Designing a minibinder against prefoldin subunit alpha

The target is prefoldin subunit alpha from Methanosarcina acetivorans: MAEVSEEIRNLAARHQELQRQAEALRQEMGMIQTSISSCDQTIVTINELKAASEAGKPAETMVPVGFGSYVYAEVKNPDRIIVNLGAEFSAEETAEEAIETLNRRKEQLTKILEQMNASLTRLTQGMQTLEAEAAKLQPGQA

The starting minibinder is: SSEILKYLASFPLEEAKEKLKEIIFELVEKGKYEEAKRLVEEFVFYMGLVGIDYNNGNSNFRIR

Modelled complex:
């Protein structure tokens, strides 16, 4: 009787830990998804500026000036893009090069997301196993 | 390259970033801008930093 209660508490503790890990992983996956969306939006913006310039129209965008405030600005040369590479580095690239860089970043983020999804599947399976083990210890409550 | 990344990964993250800067500055000095850019990208991916701190401010170091 006391030994079975200890086993149930141990299974519950392990299950709770897996649940905590799954919740943290889901939050991280959401941030990766947001980063993928940001890559896509940046590509869209670059293409829009290039299209406006090619049509002889002002390549206009909003530029942040701080505290959530913006000004409209005309982009002088939409084929000169400063791309943030991470680790405190940036590079000047053409629009074509910037799109290639952003697409490579999306591929990296997608691979990370695939790995996270595989890990989430394993955590979920682990929790299901613990639930089944706990159920075997308390068959009268089923 | 793979060898440079393994070397950098042997250090704590902040030290690895400082050693990366030394390597990148040497590549830039030699005019190897594409190699420098790809090394930064590989480092960010290898160290699990993709998408982190991209929105926190301007980059301090310009390649090209």
């Amino acid at each position: 009787m006391a030994e079975v209660s200890e086993e149930i508490r141990n299974l519950a503790a392990r299950h709770q830990e897996l649940q905590r890990q799954a919740e943290a992983l889901r939050q991280e996956m959401g941030m990766i998804q947001t980063s993928i969306s940001s890559c896509d939006q940046t590509i869209v913006t670059i293409n829009e500026l290039k299209a406006a310039s090619e049509a002889g129209k002002p390549a206009e965008t909003m530029v942040p000036v701080g505290f959530g405030s913006y000004v409209y600005a005309e982009v002088k040369n939409p084929d000169r893009i400063i791309v943030n590479l991470g680790a405190e580095f940036s590079a000047e690239e053409t629009a074509e090069e910037a799109i290639e860089t952003l697409n490579r970043r999306k591929e990296q983020l997608t691979k990370i997301l695939e790995q996270m999804n595989a890990s989430l599947t394993r955590l979920t399976q682990g929790m299901q196993t613990l639930e089944a083990e706990a159920a075997k210890l308390q068959p009268g409550q089923a | 390259s793979s060898e440079i990344l393994k070397y950098l990964a042997s250090f704590p993250l902040e030290e690895a970033k400082e050693k990366l800067k030394e390597i990148i500055f040497e590549l830039v000095e030699k005019g190897k801008y594409e190699e420098a850019k790809r090394l930064v990208e590989e480092f960010v991916f290898y160290m699990g930093l993709v998408g982190i701190d991209y929105n926190n401010g301007n980059s301090n170091f310009r390649i090209r």

All structures and outcomes here are computed predictions, untested by experiment.

Round 1 tries F43V+Y54Q+F61L, which ranks about the same as its parent, the starting design. Val43 no longer reaches target Ala87, and Gln54 gives up the tyrosine's contacts with target Asn84, Leu85, Gly86 and Arg105. Leu61 keeps the backbone hydrogen bonds to target Glu88 and Ser90. New hydrogen bonds from the binder's third helix may offset the losses. The parent stays.

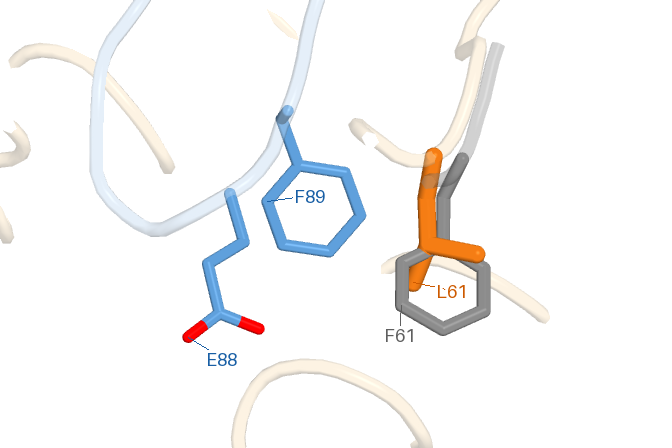
F61L beside target Glu88 and Phe89, with the old side chain gray, the new one orange and target residues blue. Only one of the repeated predictions is pictured each time, with dashes for its possible hydrogen bonds; some don't hold up in repeat predictions, and the text doesn't count them.

In round 2, R38E+F61S+R62N ranks worse. Glu38 removes a positive charge near target Arg104, which should help. In the binder's strand, however, Ser61 loses the ring's contact with target Glu88, and Asn62 only grazes target Ile82 and Ala91, where arginine rested. Thinner packing along this strand may be the cost.

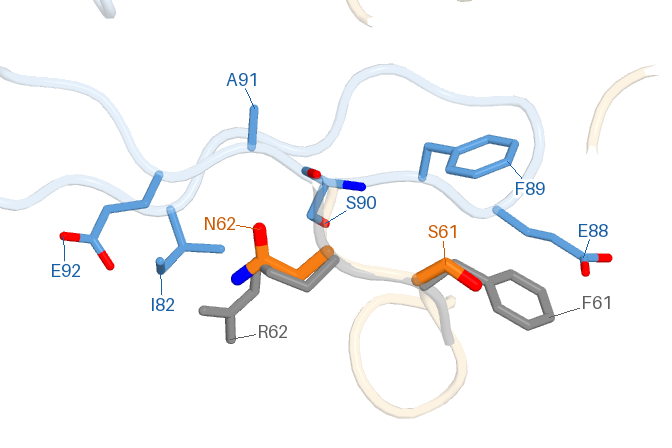
F61S+R62N beside target Ile82 and the stretch from Glu88 to Glu92.

Round 3 brings K21R+E42D+F45I, which ranks better and becomes the parent. Arg21 stays against target Phe89 but drops the salt bridge to Glu88. Ile45 keeps the contact with target Gln108 and loses Ile112, while neither acid at binder position 42 touches the target steadily. Binder Lys37 gains a hydrogen bond to target Thr101, but the contacts do not clearly explain the improvement.

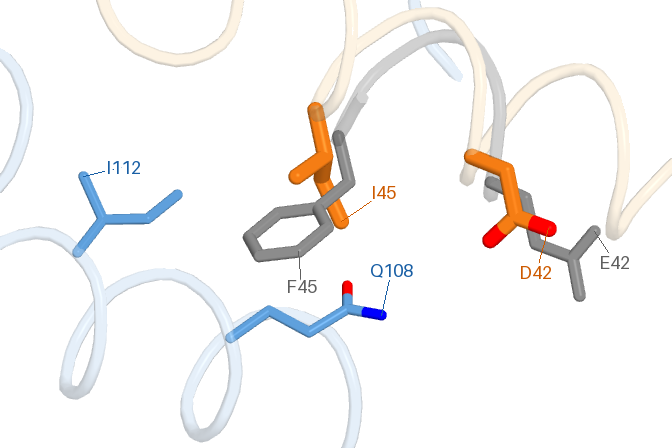
F45I+E42D with target Gln108 and Ile112.

I52K+N60K, in round 4, leaves the ranking about level and is not kept. Lys60 retains the backbone hydrogen bond to target Glu88 and replaces asparagine's side-chain hydrogen bond with a salt bridge. Binder position 52 only brushes target Met31 either way. The new charge pair may be worth little more than the bond it replaces.

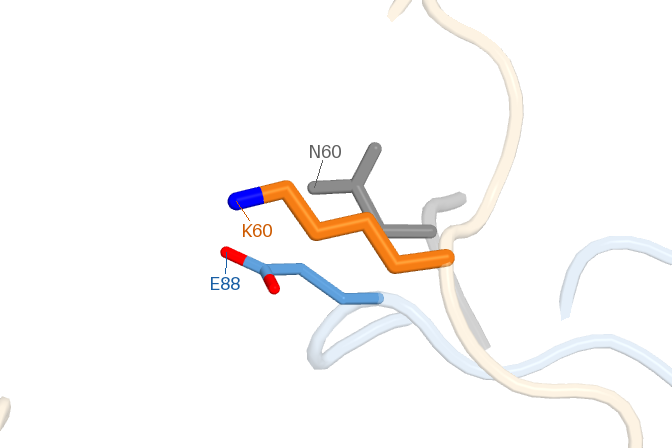
N60K next to target Glu88.

With I63M+R64K, round 5 ranks far worse. Met63 keeps its backbone bond to target Ser90 and adds contact with Leu85. Lys64, though, loses arginine's salt bridge to target Glu97 and the backbone pairing with Glu92, and binder Asn60 loses its hydrogen bonds to target Glu88. These chemically mild substitutions appear to loosen both ends of the binder's strand.

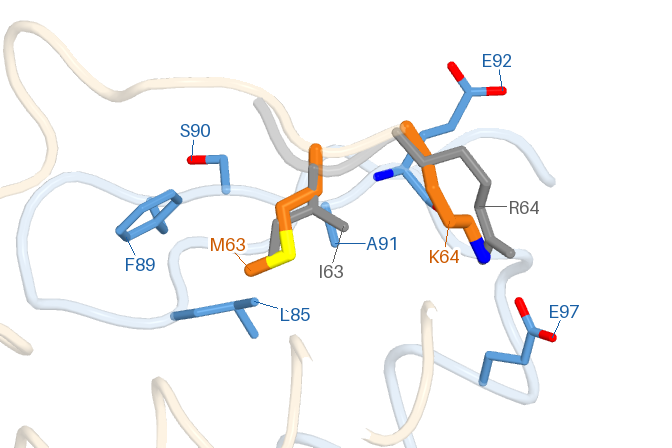
I63M+R64K with target Leu85, Phe89, Ser90, Glu92 and Glu97.

Round 6 tests D53W+R62Y, and the design ranks worse. The parent's Asp53 lies against target Gly86 and hydrogen-bonds to Asn84 and the Ala87 backbone. The bulky tryptophan instead bonds to the target's Leu85 backbone and leans on Arg105 and Leu109. Tyr62 loses target Ile82 and the salt bridge to Glu92. Either change could be responsible.

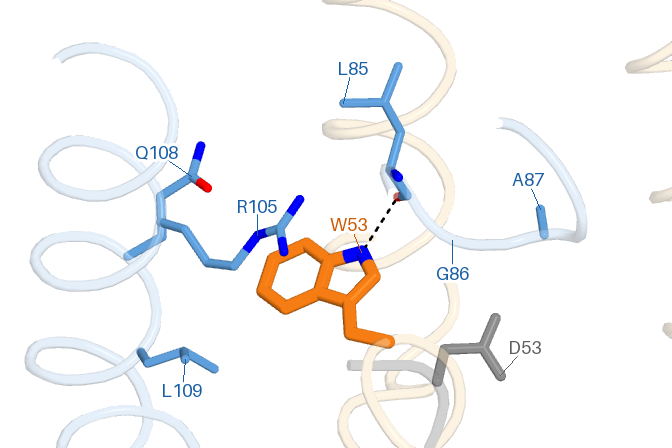
D53W among target Leu85, Gly86, Ala87, Arg105 and Leu109.

Round 7 combines I52K+N60K+F61Y+R62Y and roughly ties with the parent, which stays. Lys52 has no stable target contact, Lys60 again pairs with target Glu88, and Tyr61 preserves phenylalanine's backbone bonds and packing. Tyr62 again gives up the salt bridge to target Glu92, suggesting that this bridge is dispensable, at least in this combination.

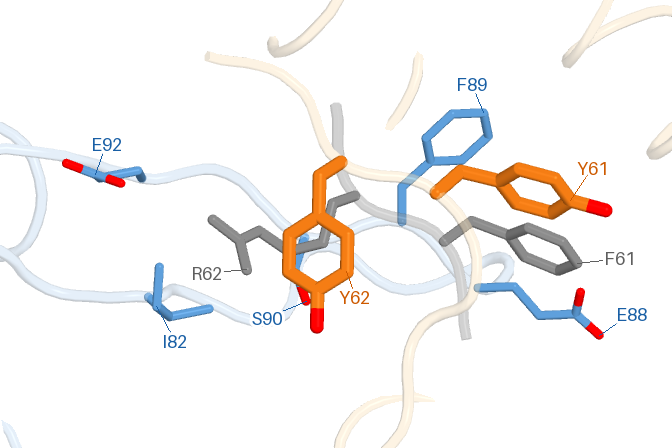
F61Y+R62Y with target Ile82, Glu88, Phe89, Ser90 and Glu92.

In round 8, Y54L+N55F+S59L+F61Q ranks far worse. Leu54 loses the tyrosine's seat on target Leu85, Arg105 and Leu109. The nonpolar Phe55 and Leu59 cannot replace the hydrogen bonds that asparagine made to target Met31 and Ser35, and serine to target Asn84 and Phe89. Gln61 keeps its backbone pairing but no longer rests on target Glu88. Removing so many loop anchors together probably accounts for much of the drop.

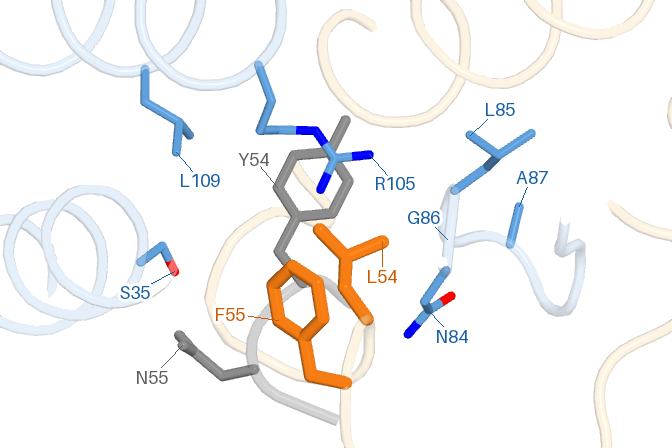
Y54L+N55F near target Ser35, Asn84, Leu85, Arg105 and Leu109.

R21Y+R62T ranks worse in round 9. Tyr21 touches target Phe89, as arginine did. Thr62 keeps target Ser90 and picks up Ala91, but loses Ile82 and the salt bridge to Glu92. As with asparagine earlier, a short side chain may cover too little of the target's strands, though the tyrosine could also contribute.

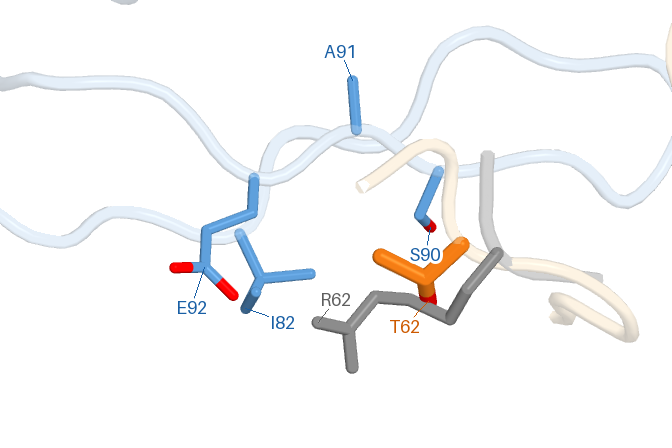
R62T with target Ile82, Ser90, Ala91 and Glu92.

Round 10 introduces I24V+N55I+N60K+F61Y, which ranks slightly better and is carried forward. Val24 still meets target Phe89. Ile55 trades hydrogen bonds for hydrophobic contact with target Met31. Lys60 forms a salt bridge with target Glu88, as does binder Arg21, and Tyr61 keeps the old ring's contacts. N60K and F61Y already appeared in a tie, which hints at a role for the other two substitutions without isolating either.

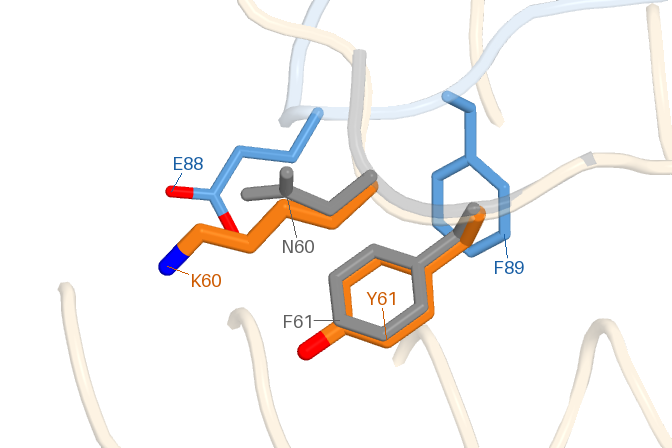
F61Y+N60K against target Glu88 and Phe89.

Round 11, K37Y+E41D+Y54E+I55W, ranks far worse. In the parent, binder Lys37 and Glu41 form salt bridges with target Glu93 and Arg104, respectively, while Tyr54 lies on target Leu85, Arg105 and Leu109, and Ile55 on target Met31. The variant cannot be placed reliably, so its contacts are unknown. Disturbing the charge pairs and loop packing together is a plausible cause.

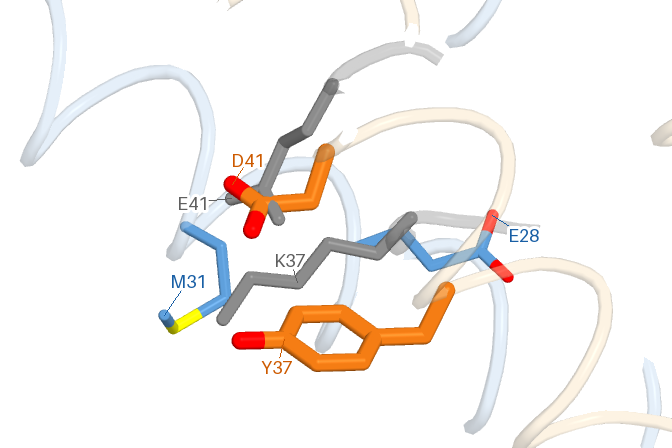
K37Y+E41D with target Glu28 and Met31, the parent overlaid on the variant's pose.

In round 12, V50A+R62Y ranks slightly better and becomes the parent. Ala50 only skims target Ile32, Leu109 and Ile112, where valine sat snugly. Tyr62 loses the salt bridge to target Glu92, but this time touches Ile82 as well as Ser90. Binder Lys37 and Glu41 gain contact with target Ala91 and Leu85, respectively, so the binder may settle a little differently. Neither substitution can be credited alone.

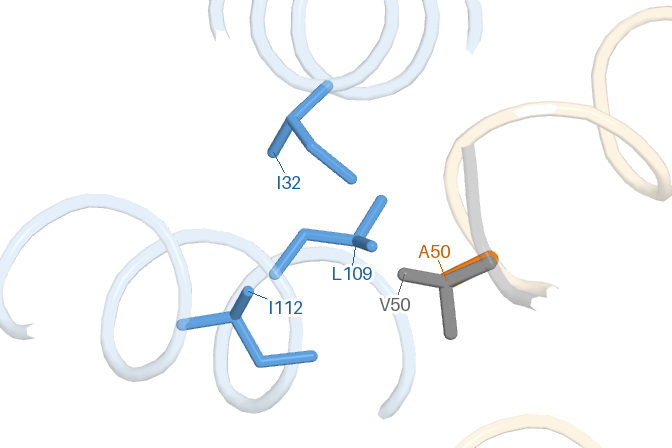
V50A facing target Ile32, Leu109 and Ile112.

D53M+K60Y, in round 13, ranks worse. Met53 lies against target Gly86 and Ala87 but lacks aspartate's hydrogen bonds to Asn84 and the Ala87 backbone, and binder Tyr54 slips off target Leu85 and Leu109. Tyr60 makes the same contacts with target Glu88 as lysine. Together with round 6, this suggests that a small hydrogen-bond acceptor at position 53 helps seat the binder's loop.

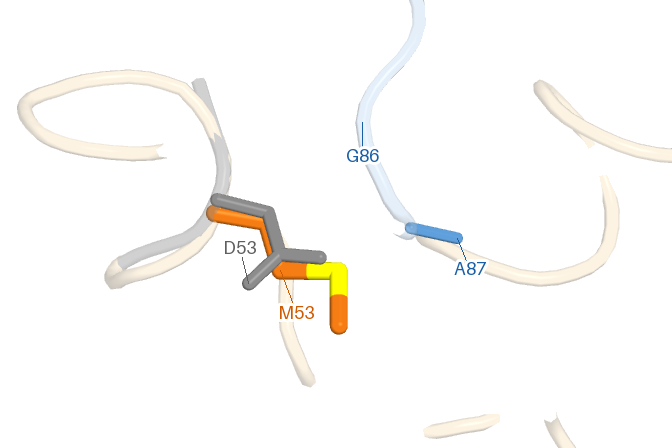
D53M beside target Gly86 and Ala87.

Round 14 makes Y54W+N58R+I63N, and the result ranks far worse. Trp54 still reaches target Arg105 and Leu109, and Arg58 moves from the fringe of target Glu88 onto Met31. Asn63 loses all of isoleucine's contacts, including packing with target Phe89 and Ala91 and backbone bonds to Ser90 and Glu92. Release of this end of the strand is the likeliest explanation, though it is not tested alone.

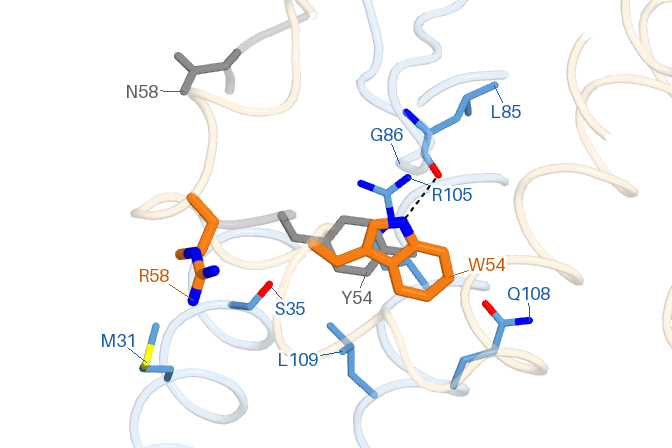
Y54W+N58R with target Met31, Ser35, Leu85, Arg105 and Leu109.

The best design comes from round 12. It carries K21R+I24V+E42D+F45I+V50A+N55I+N60K+F61Y+R62Y, ranks far better than the start, and has a confidently predicted interface.

Its sequence is: SSEILKYLASFPLEEAKEKLREIVFELVEKGKYEEAKRLVEDFVIYMGLAGIDYINGNSKYYIR

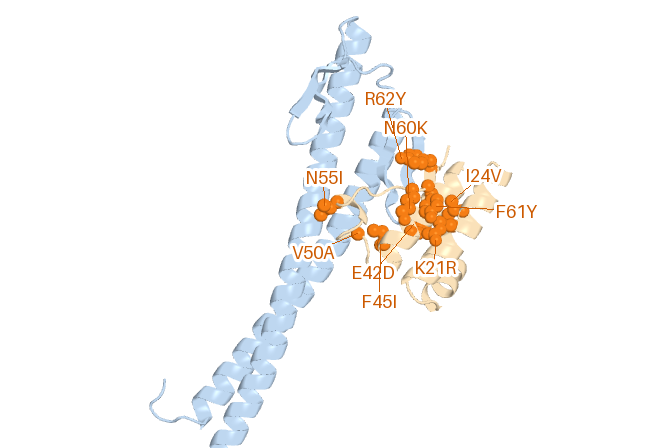
The final complex, with the target pale blue, the binder pale orange and side chains that differ from the start as orange spheres.

The predictions favor a binder whose residues 60 to 63 pair backbone to backbone with target Glu88, Ser90 and Glu92. In the best design, that stretch has lysine at 60, aromatic rings at 61 and 62 and isoleucine at 63, followed by Arg64. Target Phe89 is surrounded by largely hydrophobic side chains from binder positions 20, 21, 24, 25, 40, 61 and 63, and binder Lys37 and Glu41 complement the charges of target Glu93 and Arg104. In the binder's loop, the favored set is a hydrogen-bonding Asp53, Tyr54 against target Leu85, Arg105 and Leu109, and Ile55 against target Met31. Smaller side chains are tolerated at binder positions 24, 45 and 50.

Because substitutions come in groups, the warnings are inferences. The predictions disfavor short polar residues at binder position 62, bulky replacements for Asp53, and changes to the Ile63 and Arg64 pair, even conservative ones. They also disfavor stripping several loop anchors at once, or altering the loop together with the charged helix residues 37 and 41.